Antibody Fv mutations against a HEPN domain-containing protein

The target was a HEPN domain-containing protein from Cytophagales: METLQINTTFDKGEEFLAVAHHALNYADQEDTAYMVCTNAKSALSNYLISFLDHYGERVYSEDPEVLLNQCRELSGNYFDLHIHELKRWQNGEIDASINLGKQVVFMAEFARELMVCELI

The starting Fv, with its heavy chain (HC) and light chain (LC) each numbered sequentially: VH: EVQLVESGGGLVQPGGSLRLSCAASGFDISYYTMHWVRQAPGKGLEWVASINLEADTTYYADSVKGRFTISADTSKNTAYLQMNSLRAEDTAVYYCARESLDQGRAFGYWGQGTLVTVSS VL: DIQMTQSPSSLSASVGDRVTITCRASQSVFSFLAWYQQKPGKAPKLLIYSASRLESGVPSRFSGSRSGTDFTLTISSLQPEDFATYYCQQGLLYPFTFGQGTKVEIK

Structure prediction before any mutation:
Amino acid sequence: METLQINTTFDKGEEFLAVAHHALNYADQEDTAYMVCTNAKSALSNYLISFLDHYGERVYSEDPEVLLNQCRELSGNYFDLHIHELKRWQNGEIDASINLGKQVVFMAEFARELMVCELI
Amino acid sequence: EVQLVESGGGLVQPGGSLRLSCAASGFDISYYTMHWVRQAPGKGLEWVASINLEADTTYYADSVKGRFTISADTSKNTAYLQMNSLRAEDTAVYYCARESLDQGRAFGYWGQGTLVTVSS
Amino acid sequence: DIQMTQSPSSLSASVGDRVTITCRASQSVFSFLAWYQQKPGKAPKLLIYSASRLESGVPSRFSGSRSGTDFTLTISSLQPEDFATYYCQQGLLYPFTFGQGTKVEIK
């Protein structure tokens, strides 16, 4: 039953972002970096999907790079973000780190705030 | 250590051209948005142009569109500002700055500036 | 374009005073607001990013806050080295824009 749900993808973004923020508060643990990165990436993807959905665009992937490129085609001024380190982590070239986690949290927060701005 | 060093400023007549350089070290300009910000004598800061090589995007202030071109040479790790059709109001110290990846699009690093004087 | 209106344009204060500088955005910029310090003949230096977060190496007497579209930079106890001009900058949308600056003079 989804008739009372509004923008379930945006709500998933909120849930993942909250977990990422919580994990940042416990940055003294080894597993914390992985939890921040994983949840922030999921938040970012869900916010970008929500943005595309708002404009009636088809979503072909959950990969942040693909989603971001689609968003840039609609609104390039907004989605001028740097994903090089995220890509390297996804490809297994580097390990999760708190610094990478902070970069991805920033990207998710940025996408969230643009999504809120565009909906209002 | 992150460093930005501007060069190429000087005295030029109205209608003339100059090319400014921003030599970067301590990071790869391919993965950070680079900005030019200018300051007329005794005046405030004015953002001029930005380049994001990863997204292949450039942006310009309205006051310089069509006259200025931002570019970069990754093999030299250097950003450029080509300034054509210069006017008296373009007289300023020109700074290059690097945007941080996780600081809300703030400019965490600045060069020392190079003076451009446009005078008959 | 987002205009950043900064006040006051200048102020004079004594060492030890609490100083507040305000910046108003013409529309919401959320927390994409930075504060810079600039001393004569020098490049600007980042003090505060994301509206309220202190840049590394910046003394804790500096703080930033946000209320809607109003942003405040506070120096809790002014020091002689704080003589400078201060600028706010929004980083949400191009063109990025700065406030006109606030010159702080030590009496």
């Amino acid at each position: 039953m989804e008739t009372l749900q509004i923008n379930t993808t945006f709500d998933k973004g909120e849930e993942f972002l909250a977990v990422a923020h919580h994990a940042l508060n416990y940055a003294d643990q080894e597993d914390t970096a992985y939890m921040v990165c994983t949840n922030a990436k999921s938040a970012l993807s869900n916010y970008l999907i929500s943005f595309l959905d708002h404009y009636g665009e088809r979503v072909y992937s959950e990969d942040p790079e693909v989603l971001l490129n689609q968003c840039r085609e609609l609104s390039g001024n907004y989605f001028d973000l740097h994903i090089h380190e995220l890509k390297r982590w996804q490809n297994g070239e580097i390990d999760a780190s708190i610094n990478l986690g902070k970069q991805v949290v920033f990207m998710a927060e940025f996408a969230r705030e643009l999504m809120v701005c565009e909906l209002i | 250590e992150v460093q930005l060093v501007e060069s190429g400023g000087g005295l030029v007549q109205p209608g003339g051209s100059l090319r400014l350089s921003c030599a970067a070290s301590g990071f790869d300009i391919s993965y950070y948005t680079m900005h030019w910000v200018r300051q007329a004598p005794g005046k405030g800061l004015e953002w001029v142009a930005s380049i994001n090589l990863e997204a292949d995007t450039t942006y310009y202030a309205d006051s310089v569109k069509g006259r200025f071109t931002i570019s970069a040479d990754t093999s030299k790790n250097t950003a450029y500002l080509q300034m054509n059709s210069l006017r008296a109001e373009d007289t300023a110290v020109y700074y290059c700055a690097r945007e941080s990846l996780d600081q809300g699009r703030a400019f965490g690093y600045w060069g020392q500036g190079t003076l451009v004087t446009v005078s008959s | 374009d987002i205009q950043m209106t900064q006040s006051p344009s200048s102020l004079s204060a004594s060492v030890g005073d609490r100083v507040t500088i305000t910046c108003r955005a013409s529309q919401s910029v959320f927390s994409f607001l930075a504060w810079y310090q600039q001393k004569p003949g020098k490049a600007p230096k980042l003090l505060i990013y994301s509206a309220s977060r202190l840049e590394s190496g910046v003394p804790s007497r500096f703080s930033g806050s946000r209320s809607g579209t109003d942003f405040t930079l506070t120096i809790s106890s002014l020091q002689p080295e704080d003589f400078a001009t201060y600028y706010c900058q929004q980083g949400l949308l191009y063109p990025f824009t700065f406030g006109q600056g606030t010159k702080v003079e030590i009496k």

All structures and binding effects here were inferred by computation, not observed in experiments.

The first candidate combined HC A55V + LC F30S. HC Ala55, in CDR-H2, rested against target Arg72, while LC Phe30, in CDR-L1, lay on target Glu113 and Cys117. The pair was computed to be favorable and became the baseline. Val55 stayed on Arg72, and Ser30 formed a hydrogen bond to Glu113. A small hydroxyl plausibly suited that carboxylate better than a phenyl ring, and valine offered arginine more surface, but neither mutation was tested alone.

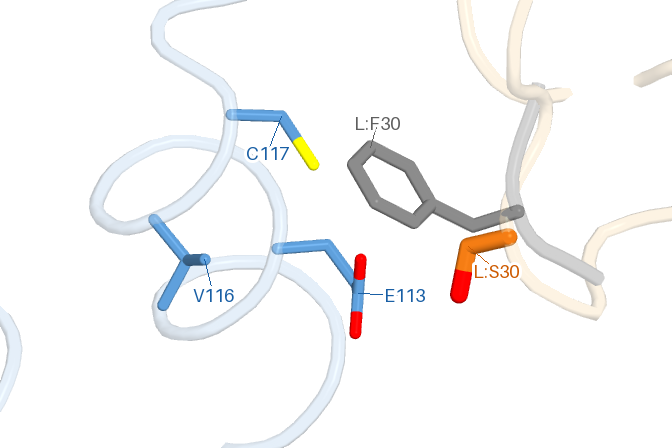
LC F30S beside target Glu113, Val116 and Cys117, with the old side chain in gray, the new one in orange and target residues in blue. Dashes in these pictures mark polar contacts in a single prediction; the text counts only contacts that most of the models share.

LC G91T added a side chain to a CDR-L3 glycine that had no consistent contact with the target. It was computed to be neutral, so glycine stayed. Thr91 only grazed target Phe110, probably too lightly to matter.

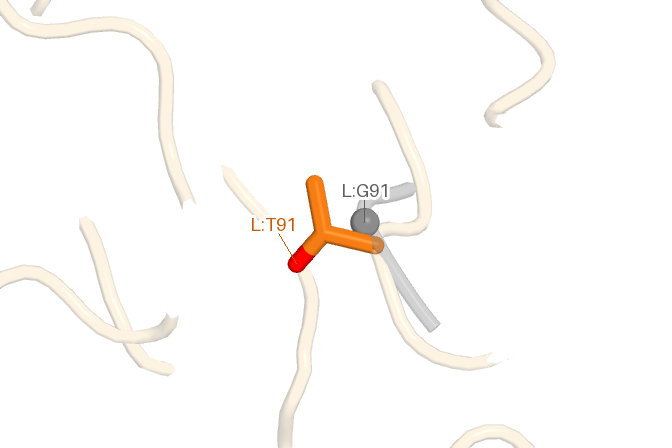
LC G91T, with no target residue near enough to be drawn.

In HC T33N + L101Y, the CDR-H1 threonine had hydrogen-bonded to target His82 through both side chain and backbone, and the CDR-H3 leucine had touched target His82 and Gln103. This combination was computed to be unfavorable and was dropped. Asn33 added a bond to target Asp80, while Tyr101 bonded to the His82 backbone and reached target Phe106 and Met107. However, HC Asn52 lost its bond to His82, and HC Asp102 left target Lys102 and Gln103. The larger side chains may have gained their contacts at their neighbors' expense.

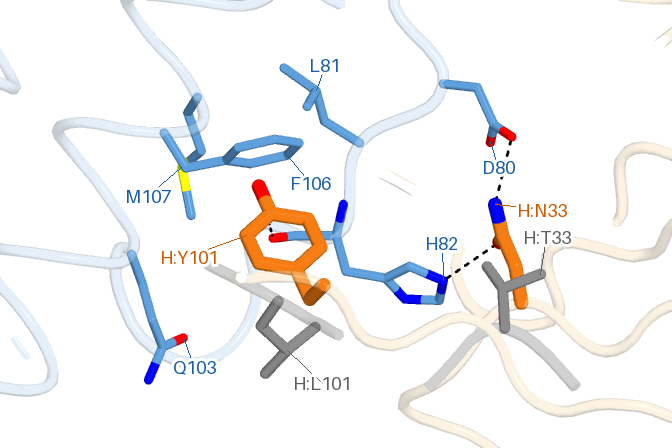
HC T33N + L101Y with target Asp80, Leu81, His82, Gln103, Phe106 and Met107.

HC G104P replaced a CDR-H3 glycine that just brushed target Phe106. The effect was computed to be unfavorable, and the baseline stood. Proline did settle against Phe106, but HC Asn52 lost target His82 and HC Asp102 lost target Gln103. Its ring may have restricted a backbone that needed glycine's freedom.

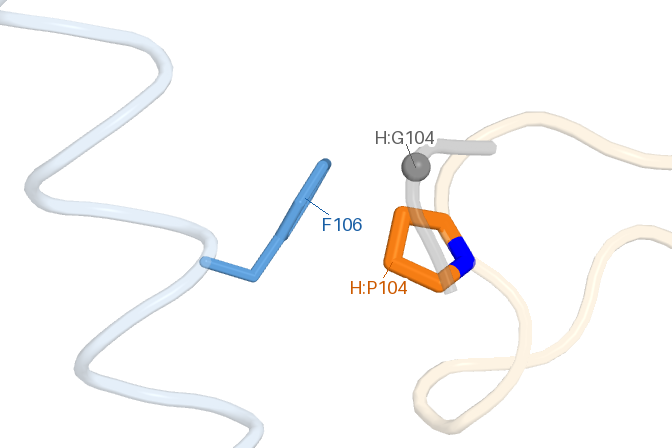
HC G104P next to target Phe106.

HC V55G + LC S30L revisited the valine on target Arg72 and the serine bonded to target Glu113. Together they were computed to be unfavorable, and neither was kept. Gly55 no longer reached Arg72. Leu30 lay on Glu113 and target Cys117 much as phenylalanine had, leaving LC Ser31 to bond to the glutamate, and HC Arg105 lost its salt bridge to target Asp80. Either the missing valine or the return of a hydrophobic residue beside an acid could have contributed.

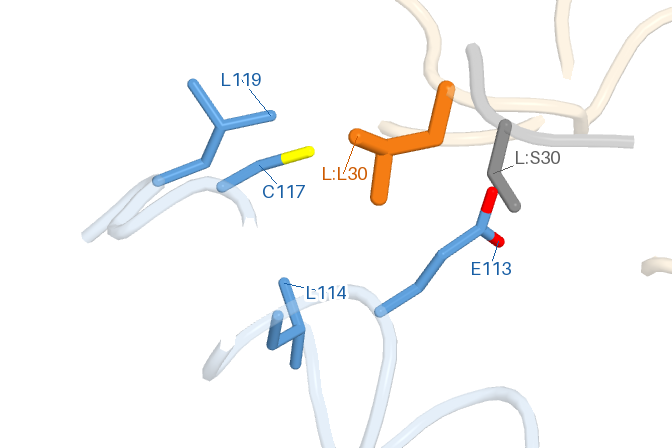
LC S30L with target Glu113, Leu114, Cys117 and Leu119.

HC Y31W enlarged a CDR-H1 aromatic that leaned on target His84 and bonded through its backbone to target His82. The swap was computed to make essentially no difference, so tyrosine remained. Tryptophan reproduced both interactions, suggesting that either ring covered His84 adequately.

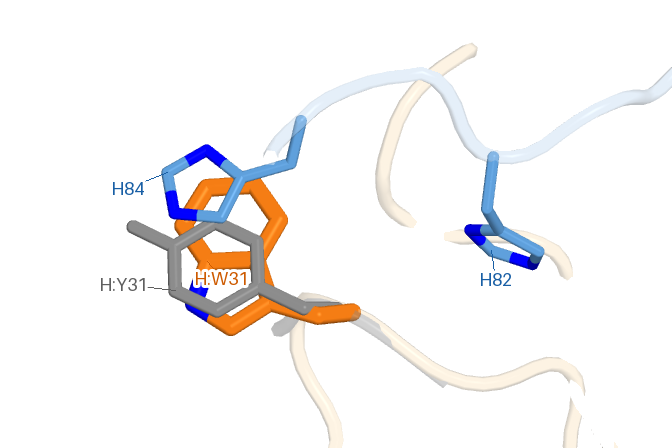
HC Y31W beside target His82 and His84.

Next came HC D102E + LC L93S. The CDR-H3 aspartate had sat against target Lys102 and Gln103, and the CDR-L3 leucine against target Tyr78. Computed to be favorable, this candidate took over as the baseline. Glu102 touched target Asn99 and Gln103, Ser93 still met Tyr78, and HC Leu101 gained target Phe106. Glutamate's extra reach may have suited that polar stretch of helix, and Tyr78 apparently did not need a large hydrophobic partner there, though the two effects could not be separated.

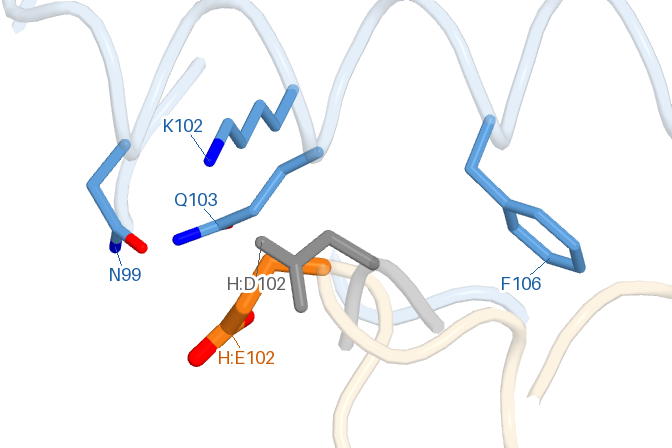
HC D102E with target Asn99, Lys102, Gln103 and Phe106.

LC F96W altered a CDR-L3 residue with no lasting target contact. The mutation was computed to be favorable and joined the baseline. Trp96 made no steady contact either, but nearby LC Tyr94 now rested on target Asn77. The benefit was presumably indirect, perhaps from the larger ring supporting the loop.

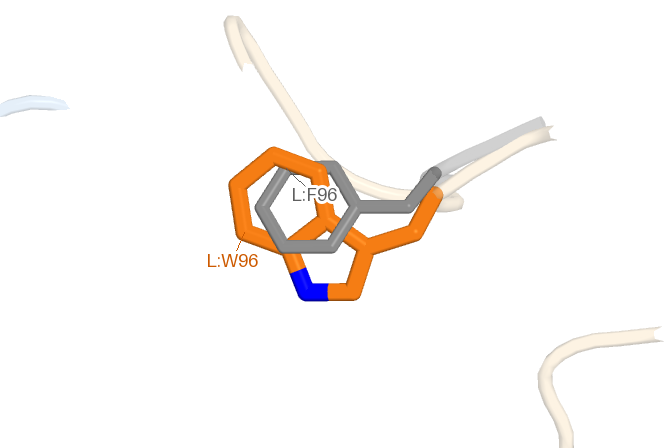
LC F96W, with no target residue within drawing range.

HC Y32S + V55A shrank a CDR-H1 tyrosine that skimmed target His82 and the valine that now touched target Arg72 and Asp80. That pairing was computed to be unfavorable and was set aside. Ser32 remained marginal to His82, while Ala55 only just reached Arg72 and Asp80. The weakened packing at position 55 was the likelier cause, echoing the glycine tried there.

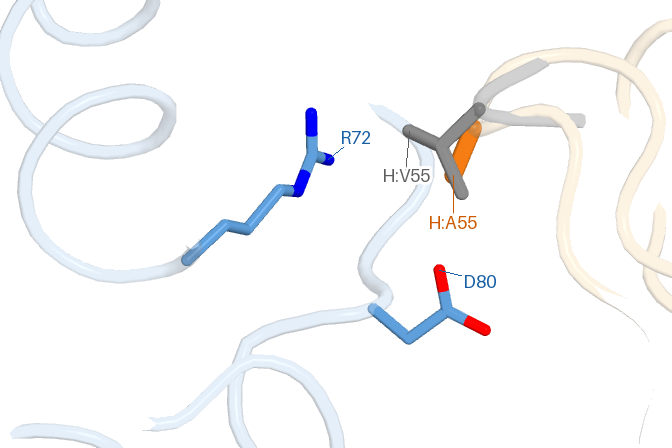
HC V55A near target Arg72 and Asp80.

HC L101P + LC F32L changed two hydrophobic residues. HC Leu101 by now spanned target His82, Gln103, Phe106 and Met107, and LC Phe32, in CDR-L1, covered target Phe106, Phe110 and Glu113. The result was computed to be strongly unfavorable, leaving the baseline unchanged. Pro101 lost Phe106 and Met107, and Leu32 lost Glu113. Both replacements covered less of the target helix, and proline may also have distorted CDR-H3.

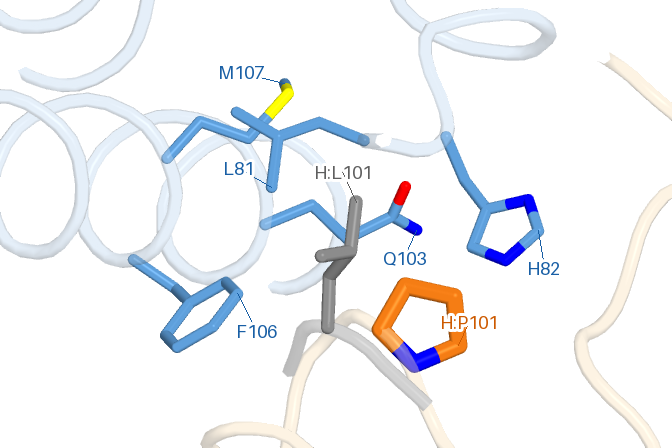
HC L101P with target Leu81, His82, Gln103, Phe106 and Met107.

HC Y32S was then tried alone, again removing the ring at the fringe of target His82. By itself it was computed to be neutral and was not adopted. Serine was just as peripheral, and no other contacts changed. This pointed to V55A as the source of the earlier pair's penalty.

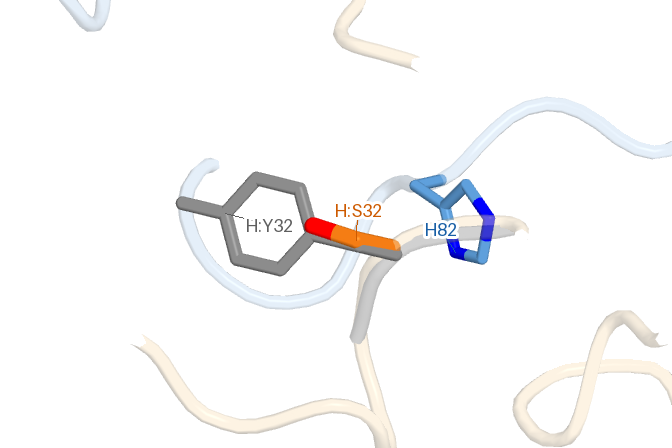
HC Y32S near target His82.

Another candidate carried HC E54T + R105K. Glu54, in CDR-H2, hydrogen-bonded to target His82 and the backbone of target Ile83 and His84, while lying against both histidines. Arg105, in CDR-H3, rested on target Leu81 and Phe106. These mutations were computed to be highly unfavorable and were discarded. Thr54 held no steady contact, and Lys105 scarcely reached Leu81 or Phe106. Threonine was probably too short to replace a carboxylate accepting bonds from the target backbone, although the lysine may have shared the blame.

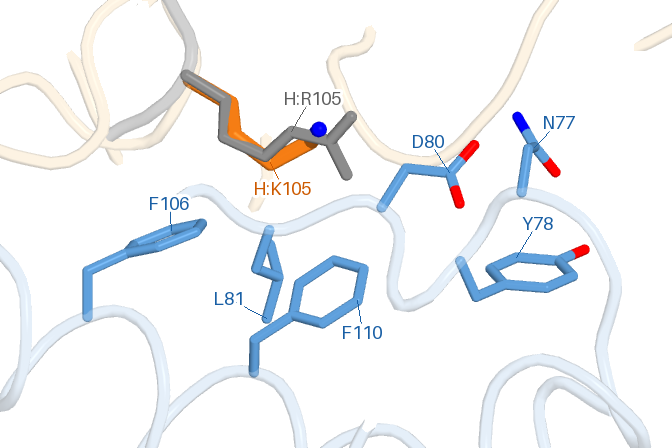
HC R105K among target Asn77, Tyr78, Asp80, Leu81, Phe106 and Phe110.

HC R105K + LC F32L brought together the arginine on target Leu81 and Phe106 and the phenylalanine on target Phe106, Phe110 and Glu113. This too was computed to be unfavorable, and both original residues stayed. Lys105 kept only Phe106, and Leu32 again fell short of Glu113. Charge and hydrophobicity were preserved, so the loss of flat guanidinium and phenyl surfaces was a plausible cause. The penalty was milder than when either mutation had its earlier partner, hinting that HC L101P and E54T carried costs of their own.

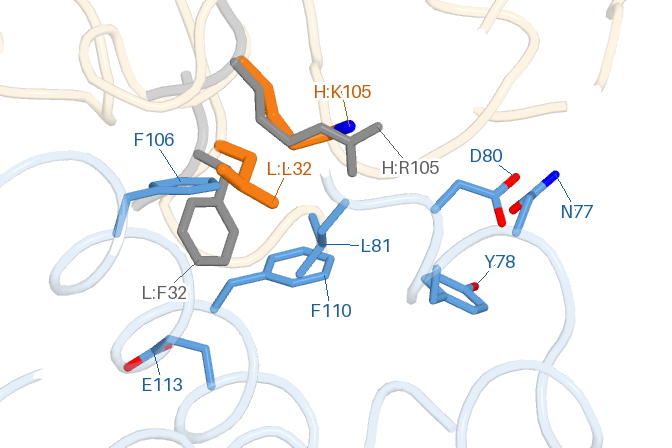
HC R105K + LC F32L with target Tyr78, Asp80, Leu81, Phe106, Phe110 and Glu113.

HC E99D shortened a CDR-H3 acid that had no regular contact with the target. This single change was computed to be favorable and was carried forward. Asp99 ended up near target Asp80, a pairing of like charges that could not explain the gain. Around it, HC Thr33 picked up a hydrogen bond to Asp80, and HC Asn52 bonded to that side chain in place of the Asp80 backbone and target His82. The shorter acid may have allowed a better polar network to form.

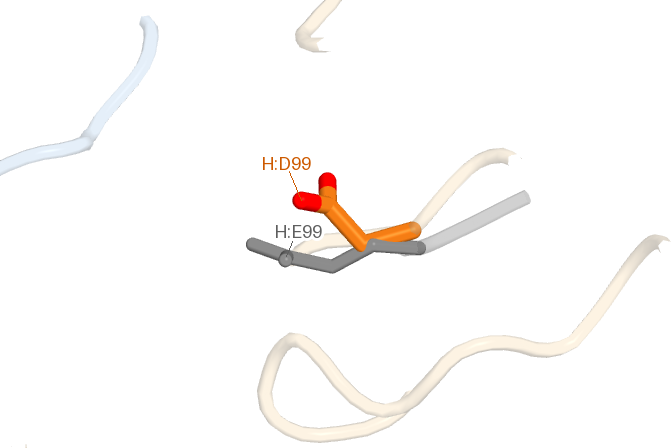
HC E99D, with no target residue close enough to appear.

HC L101K put a charge where leucine nestled among target Leu81, His82, Gln103, Phe106 and Met107. On its own, it was computed to be strongly unfavorable, and leucine was retained. Lys101 formed a salt bridge with target Glu85 but abandoned Leu81, Phe106 and Met107. The new ion pair apparently could not repay the lost hydrophobic packing.

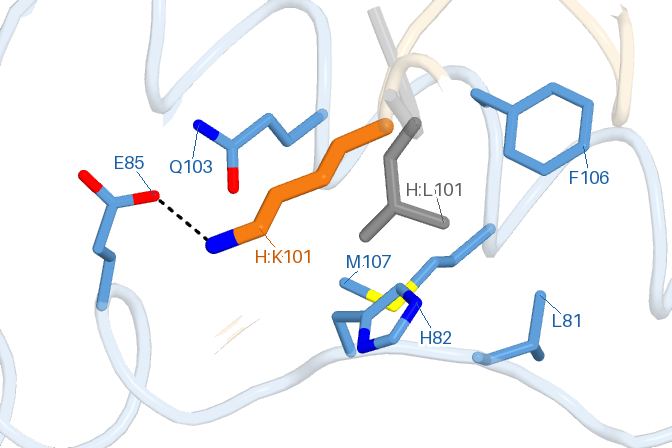
HC L101K with target Leu81, His82, Glu85, Gln103, Phe106 and Met107.

HC R105K + LC S93G was also tested. In this baseline, the arginine bonded to the backbone of target Tyr78 and Asp80 and lay against target Leu81, Phe106 and Phe110, while the serine touched Tyr78. The outcome was computed to be very unfavorable, so neither mutation was taken. Lys105 gained a salt bridge to Asp80 and a bond to target His82 but lost Tyr78, Leu81 and Phe110. Gly93 also left Tyr78, merely grazing target Asn77. Lysine probably could not match arginine's combination of backbone bonding and broad packing, and glycine may have loosened CDR-L3.

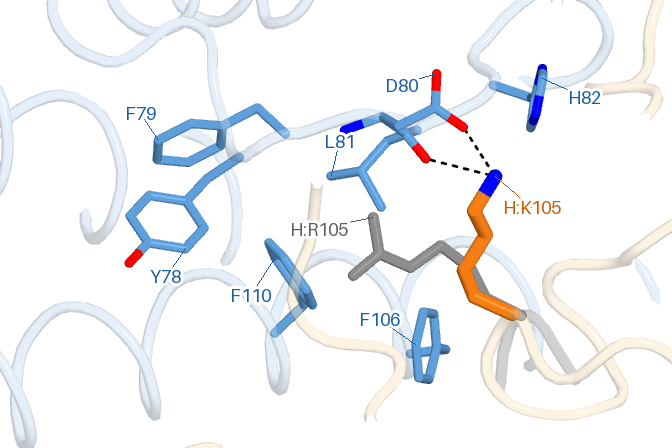
HC R105K with target Tyr78, Phe79, Asp80, Leu81, His82, Phe106 and Phe110.

The best design overall carried HC A55V + E99D + D102E and LC F30S + L93S + F96W. It was computed to be far more favorable than the start, with a confidently predicted interface: VH: EVQLVESGGGLVQPGGSLRLSCAASGFDISYYTMHWVRQAPGKGLEWVASINLEVDTTYYADSVKGRFTISADTSKNTAYLQMNSLRAEDTAVYYCARDSLEQGRAFGYWGQGTLVTVSS VL: DIQMTQSPSSLSASVGDRVTITCRASQSVSSFLAWYQQKPGKAPKLLIYSASRLESGVPSRFSGSRSGTDFTLTISSLQPEDFATYYCQQGLSYPWTFGQGTKVEIK

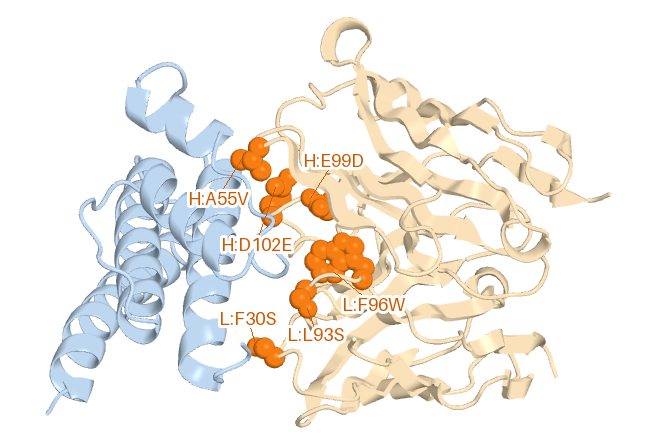
The final complex, with the target in pale blue, the Fv in pale orange and side chains that differ from the start as orange spheres.

Taken together, the predictions favored a binder that covered the target's hydrophobic patch of Leu81, Phe106, Met107 and Phe110 while hydrogen-bonding along its Asn77 to His84 stretch. On the patch, the clearest preference was for a branched hydrophobic leucine at HC 101. Arginine at HC 105 and phenylalanine at LC 32 also looked worth keeping, though they were only changed in pairs. Along the polar stretch, the favored design used HC Thr33, Asn52 and the long acid Glu54 around target Asp80 and His82, an aromatic at HC 31 on target His84, and LC Tyr94 on target Asn77 and Asp80.

At the edges, the predictions leaned toward valine at HC 55 against target Arg72, glutamate at HC 102 by target Gln103, and small polar serines at LC 30 and 93 facing target Glu113 and Tyr78. Behind the contact surface, they favored HC Asp99 and LC Trp96. They argued against proline at HC 101 or 104, shrinking HC 54 or 55, and giving up hydrophobic packing to gain a salt bridge.